Target, a carrier domain-containing protein from Actinomycetes: MHTWDQRFESLLRAVLHDLPDDQQLTADLDTRAAGLTSLAAVDLLLNIEAAYGISIPEDLLKFESFRTPGALWSLVSLVVDRAADTDIANR

Starting design, an 85-residue minibinder: SIEEIVEEFFEYLKSDENGSAFSIIYKKVEENEKLYSELEKKLVKAMEEFVKEHPDDPEEEFEEEFIKMLYKVLRSFLKEVKKLQ

In silico complex, binder last:
Amino acid sequence: MHTWDQRFESLLRAVLHDLPDDQQLTADLDTRAAGLTSLAAVDLLLNIEAAYGISIPEDLLKFESFRTPGALWSLVSLVVDRAADTDIANR
Amino acid sequence: SIEEIVEEFFEYLKSDENGSAFSIIYKKVEENEKLYSELEKKLVKAMEEFVKEHPDDPEEEFEEEFIKMLYKVLRSFLKEVKKLQ
């Protein structure tokens, strides 16, 4: 339902161990309540960087960025958009 | 202690529920004791510096800075391991 793609969905579900498989991953979901730990957050960041071909500046990493899927996707989208060179790709 | 935190991290890496990044890291250090020692030393040094810089941080700020510190160390380690291939 949300604007993120299946790749993001799969990566995030992999670290939300307390989220039932049949429960919707909503933009406002409390990730800590769904089982996200500090170590799993680091693993998730590394996997996102590999999947999207980006490098997330550490000054953009805030605790609030991990609180919900929507906040995390906003951060990822921002970094992806900054990495894109629109002059060549026309996108 | 810092040594206990680092030992807990290596135990966490063994989990079969980790994502591909942590699984790659574990596989590399499992295969190569030199890489294990290098990562262990980097983590200990980074955590020692972290504690000196953040001696009494509130819990949320401590966690945020801990995540940043660990992310930076592991990203650098992954880049170095990939260059050796």

The site is largely helical. The target offers a hydrophobic strip of Leu39, Val42, Leu45 and Leu46, bordered by Asp43, Asn47 and Glu49, and a neighboring stretch carrying Glu58, Leu61, Lys62 and Phe63. The starting binder meets it with helices 1, 2 and 4 and the loop before helix 2. All structures here are models, and every effect on binding is a computed estimate, untested by experiment.

## Step 1

A21F+L74N+L78A changes three binder residues that rest against target Leu46. Ala21 also hydrogen-bonds through its backbone to target Asn47.

Upon these substitutions, the complex is predicted to form far less readily, and the starting design remains the current lead. The model finds no reliable placement for the binder. A bulky ring, a polar amide and a shortened side chain together probably disrupt the nonpolar cover over Leu46.

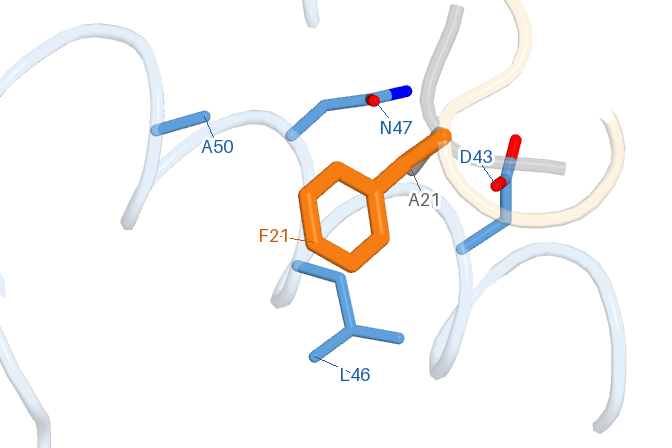
A21F beside target Asp43, Leu46, Asn47 and Ala50, with the old side chain gray, the new one orange and target residues blue. These views use one predicted model apiece and draw its polar contacts as dashes; the text follows the consensus of the predictions, so the two can differ.

## Step 2

Next is F22Y+F66R+R75D. Binder Phe22 lies against target Leu39, Val42, Asp43 and Leu46, while Phe66 grazes Leu39. Binder Arg75 forms a salt bridge with target Glu49 and hydrogen bonds with Ser55 and the Ile56 backbone.

Following these changes, the modeled complex is much less stable, and they are dropped. No dependable arrangement emerges. Aspartate would face a like charge at target Glu49, and the other substitutions bring polar groups to the hydrophobic strip, so any could contribute.

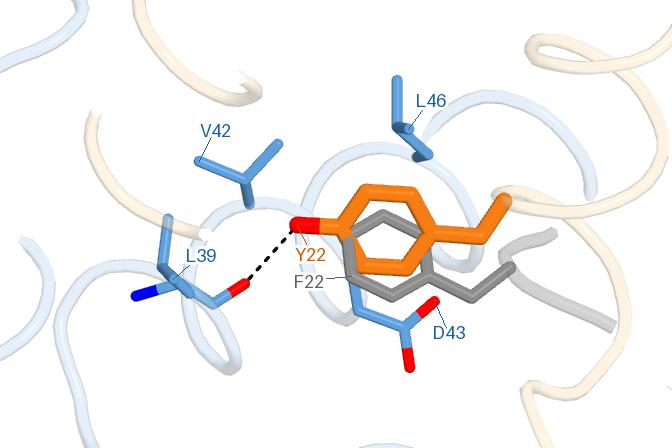
F22Y with target Leu39, Val42, Asp43 and Leu46.

## Step 3

A21Q+E63I+Y71H revisits binder Ala21, beside target Leu46 and Asn47. Binder Glu63 pairs with target Arg32, hydrogen-bonds to Ser38 and touches Phe63. Binder Tyr71 sits among target Leu45, Leu46 and Leu61, hydrogen-bonding to Glu49 and the Ile56 backbone.

Here the combination raises predicted binding and becomes the current lead. Gln21 keeps the earlier contacts and reaches target Ala50. Ile63 gives up the polar links but stays against target Phe63. His71 retains the leucine contacts and hydrogen-bonds to both target Glu49 and Glu58. A compact ring serving two carboxylates plausibly suits this spot, though the gain belongs to all three substitutions together.

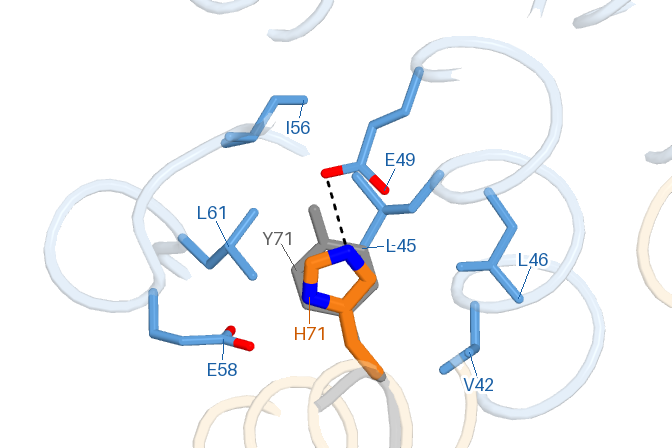
Y71H among target Leu45, Leu46, Glu49, Ile56, Glu58 and Leu61.

## Step 4

In K41E+E53K+R75K, binder Lys41 and Glu53 are helix 3 residues with no lasting target contact. Binder Arg75 now bridges target Glu49 and Glu58 and bonds to the Ile56 backbone.

Edited this way, the binder is expected to bind about as strongly, and the current lead stands. The helix 3 positions stay off the interface. Lys75 pairs with target Glu49 and hydrogen-bonds to Ser55, without arginine's other links. Keeping a positive charge may be what matters most.

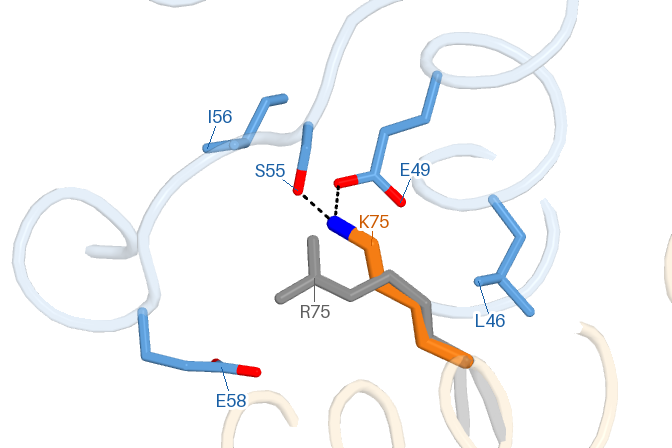
R75K near target Glu49, Ser55, Ile56 and Glu58.

## Step 5

F9I+L74M+V81I alters binder Phe9, which leans on target Leu39, Leu74, which leans on target Leu46, and Val81, which has no regular partner.

Upon these substitutions, the complex is predicted to form more readily, and the variant takes over as the current lead. Ile9 and Met74 only brush their target leucines, and Ile81 remains away from the interface. Binder Arg75 gains contact with target Leu46, while two hydrogen bonds to target Asp43 disappear. These contacts do not readily explain the gain.

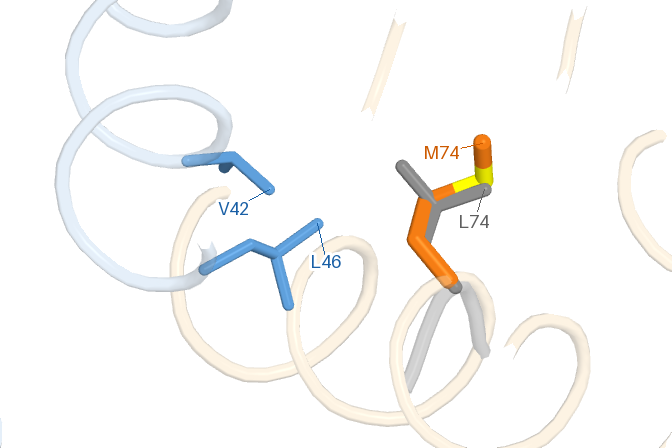
L74M beside target Val42 and Leu46.

## Step 6

F22M+M74W+R75F surrounds target Leu46. Binder Phe22 covers it along with target Val42 and Asp43, Met74 skims it, and Arg75 touches it while pairing with target Glu49 and Glu58.

Following this set, the computed complex is far less stable, so the current lead is kept. The binder has no convincing docked position. Phenylalanine cannot replace the salt bridges, methionine lacks the flat ring, and tryptophan may crowd the site.

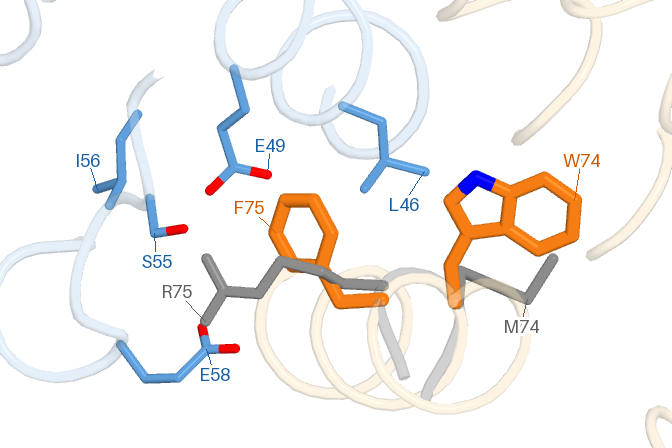
R75F and M74W laid onto the earlier design's pose, near target Leu46, Glu49 and Glu58.

## Step 7

I63L+E64D+F66W lies early in helix 4. Binder Ile63 and Glu64 touch target Phe63, and Glu64 also bonds to its backbone and contacts Lys62. Binder Phe66 meets target Ser38 and Leu39.

Here the substitutions lower predicted binding and are set aside. Leu63 still touches target Phe63. Asp64 keeps the backbone bond but no longer lies against that residue, and Trp66 trades its packing for a hydrogen bond to target Ser38. Binder Glu60 loses target Phe63 too, and Glu59 its salt bridge to target Arg32. Thinner coverage of this end is a likely cost.

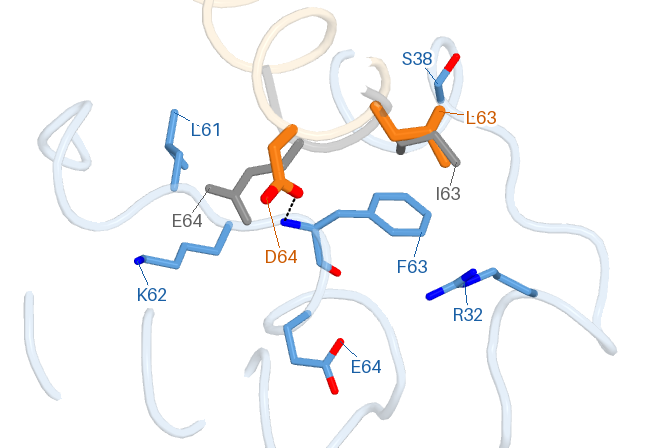
E64D and I63L near target Ser38, Lys62 and Phe63.

## Step 8

With E17L+Q21Y+L78V, binder Glu17 starts out grazing target Ala14, Gln21 spans target Leu46, Asn47 and Ala50, and Leu78 has no persistent contact.

So edited, the binder is expected to bind much less strongly, and the current lead stays. Leu17 grazes target His17 and Val78 remains without a partner. Tyr21 makes backbone bonds to target Asp43 and Asn47 and keeps Leu46, but loses Ala50. Binder His71 also lets go of target Glu58. As in step 1, a ring at 21 may fit poorly, although both variants also shorten binder Leu78.

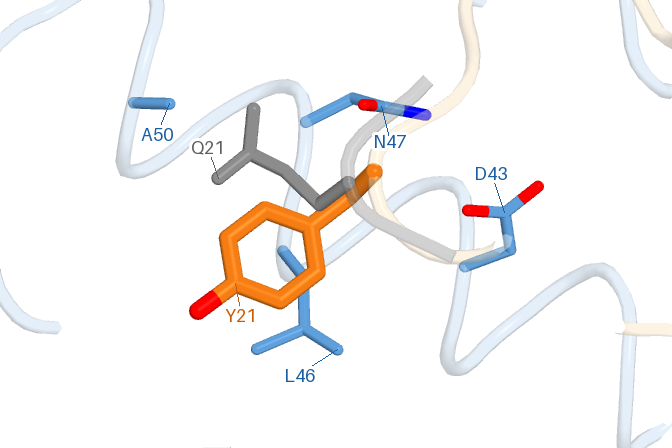
Q21Y beside target Asp43, Leu46, Asn47 and Ala50.

## Step 9

D16A+Q21E replaces binder Asp16, which sits near the like charge of target Asp43, and Gln21, which rests on target Leu46, Asn47 and Ala50.

Upon this pair, the modeled complex forms about as readily, and neither is carried forward. Ala16 lightly touches target Asp43, and Glu21 reproduces glutamine's contacts. The repulsion seems minor, and position 21 appears to accept a charge.

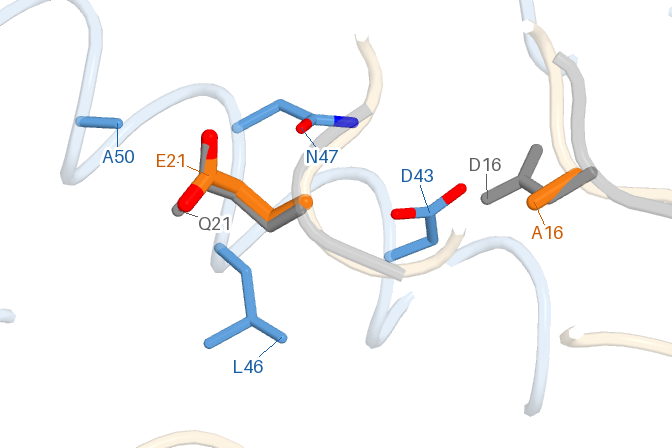
Q21E and D16A with target Asp43, Leu46, Asn47 and Ala50.

## Step 10

In I9L+E64K+L70V, binder Ile9 skims target Leu39 and Leu70 rests on target Val42. Binder Glu64 contacts target Lys62 and Phe63, bonding to the latter's backbone.

Following these substitutions, the complex is predicted to be less stable, leaving the current lead in place. Leu9 sits more fully on target Leu39 and Val70 still reaches target Val42, but binder Ile67 loses that valine. Lys64 keeps its neighbors without the backbone bond. Losing this bond and placing a positive charge beside target Lys62 could account for the decline.

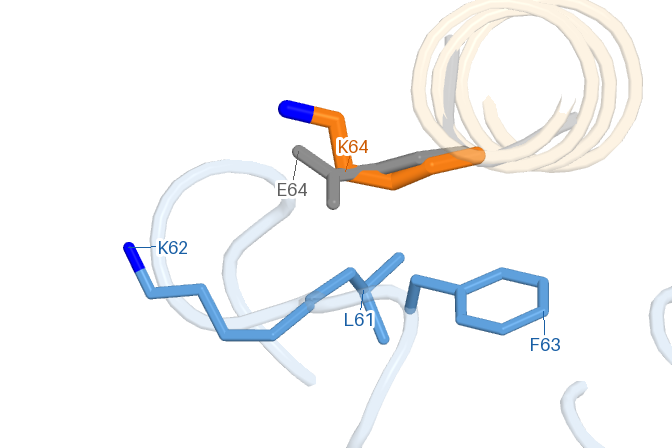
E64K next to target Leu61, Lys62 and Phe63.

## Step 11

E8L+E17L+F22Q involves binder Glu8, against target Leu39, Glu17, just reaching target Ala14, and Phe22, over target Val42, Asp43 and Leu46.

Here the changes sharply lower predicted binding and are discarded. The model cannot settle on a binding mode. Glutamine would cover the hydrophobic strip poorly, which fits the earlier losses on replacing Phe22, but Leu17 also featured in the drop at step 8.

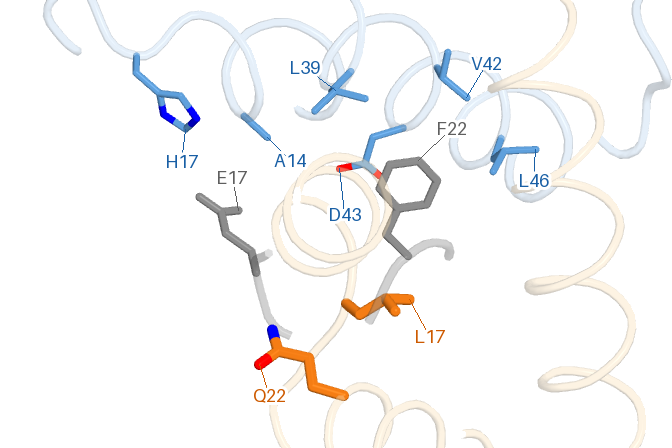
F22Q and E17L laid onto the earlier design's pose, with target Ala14, His17, Val42, Asp43 and Leu46.

## Step 12

E8D+D16E+H71D changes binder Glu8, on target Leu39, and Asp16, near target Asp43. It also replaces binder His71, which touches target Leu45, Leu46 and Leu61 and bonds to Glu49 and Glu58.

With these substitutions, the binder is expected to bind far less strongly, and the current lead is unchanged. Asp8 hardly reaches target Leu39 and Glu16 has no stable partner. Asp71 packs only against target Leu45 and faces the like charge of Glu49. Binder Glu64 also loses target Phe63. A carboxylate replacing a hydrogen-bond donor between two glutamates is the likeliest cause.

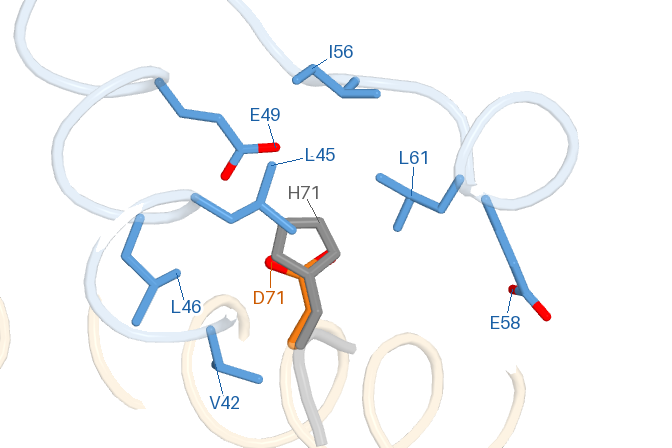
H71D among target Leu45, Leu46, Glu49, Glu58 and Leu61.

## Step 13

For I9V+K72R+R75I, binder Ile9 brushes target Leu39 and Lys72 bonds through its backbone to target Glu58. Binder Arg75 engages target Leu46, Glu49, Ile56 and Glu58.

Upon these changes, the computed complex forms far less readily, and they are not kept. No trustworthy placement is found. Aspartate, phenylalanine and isoleucine at 75 all accompany large losses while lysine is tolerated, suggesting a need for positive charge.

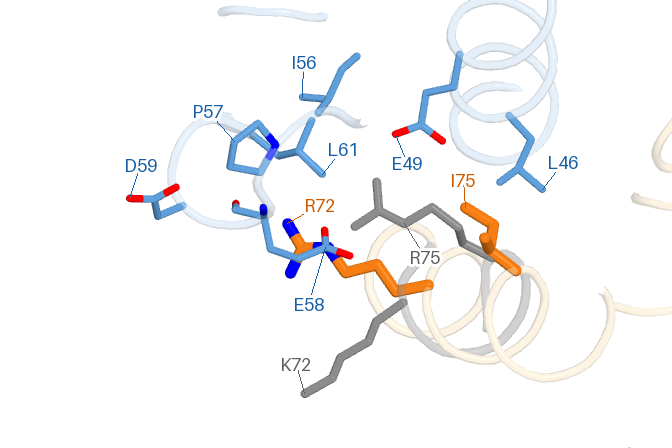
R75I and K72R laid onto the earlier design's pose, near target Leu46, Glu49, Ile56 and Glu58.

## Step 14

P55G+P58E replaces two prolines in the binder loop before helix 4, neither in sustained contact with the target.

Following this pair, the complex is predicted to be more stable, and the variant becomes the current lead. Neither new residue engages the target, so contacts offer no explanation. A more flexible loop might let helix 4 seat better, but that is conjecture.

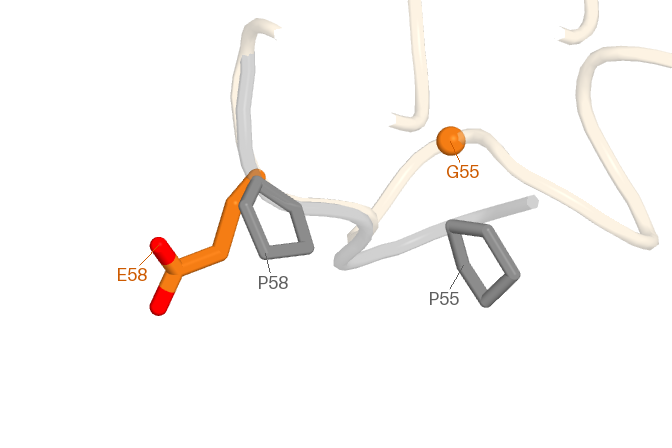
P55G and P58E, with no target residue close enough to be drawn.

## Step 15

S20H+E60F+K68Y changes binder Ser20, which skims target Asp43 and Asn47, Glu60, which touches target Phe63, and Lys68, which lies on target Leu61 near Lys62.

Here the set greatly lowers predicted binding, and the current lead is retained. His20 gains a backbone bond to target Asn47, but Phe60 and Tyr68 leave their partners and only graze target Ser38 and Glu58, respectively. Binder Ile63 also loses target Phe63. The rings probably fit worse than the flexible chains they replace.

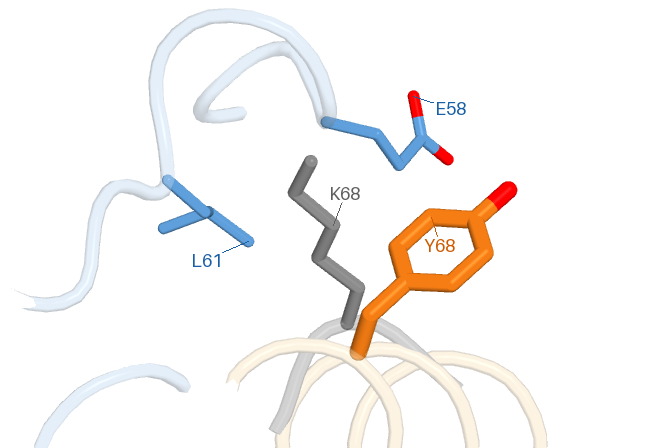
K68Y beside target Glu58 and Leu61.

## Step 16

In D16A+E17P+Q21A, binder Asp16 has no lasting partner, Glu17 grazes target Ala14, and Gln21 contacts target Leu46, Asn47 and Ala50.

Thus edited, the binder is expected to bind about as strongly, and the current lead stands. Ala16 and Pro17 both brush target Asp43. Ala21 loses target Ala50 but keeps Leu46 and makes backbone bonds to Asp43 and Asn47. Binder Ser20 and Phe22 also gain bonds to Asp43, which may offset the shorter side chain.

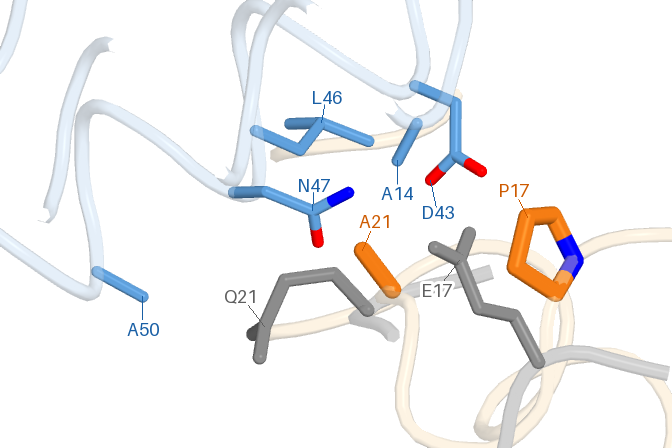
Q21A and E17P with target Ala14, Asp43, Leu46, Asn47 and Ala50.

## What the target wants

The best design comes from step 14 and carries F9I+A21Q+P55G+P58E+E63I+Y71H+L74M+V81I. It is predicted to bind far better than the start, with a confidently modeled interface.

Final design: SIEEIVEEIFEYLKSDENGSQFSIIYKKVEENEKLYSELEKKLVKAMEEFVKEHGDDEEEEFIEEFIKMLHKVMRSFLKEIKKLQ

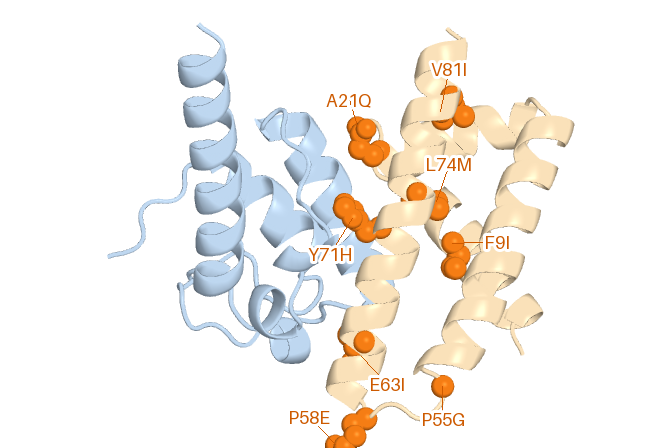
The whole final complex, target pale blue and binder pale orange, with side chains that differ from the start as orange spheres.

Since substitutions always came in groups, preferences at single positions are inferences. The predictions favor nonpolar cover over target Leu39, Val42 and Leu46, supplied by binder Tyr12, Phe22, Phe66, Ile67 and Leu70. Opposite target Glu49 and Glu58, they favor a hydrogen-bonding ring such as histidine at binder position 71 and arginine or lysine at 75. Around target Leu61, Lys62 and Phe63, they favor keeping binder Glu60, Glu64 and Lys68, with isoleucine at 63. Binder position 21 accepts alanine, glutamine or glutamate, each bonding through its backbone to target Asn47.

On the binder, the predictions argue against replacing Phe22, aromatic rings at 21, an acid at 71 and any loss of positive charge at 75.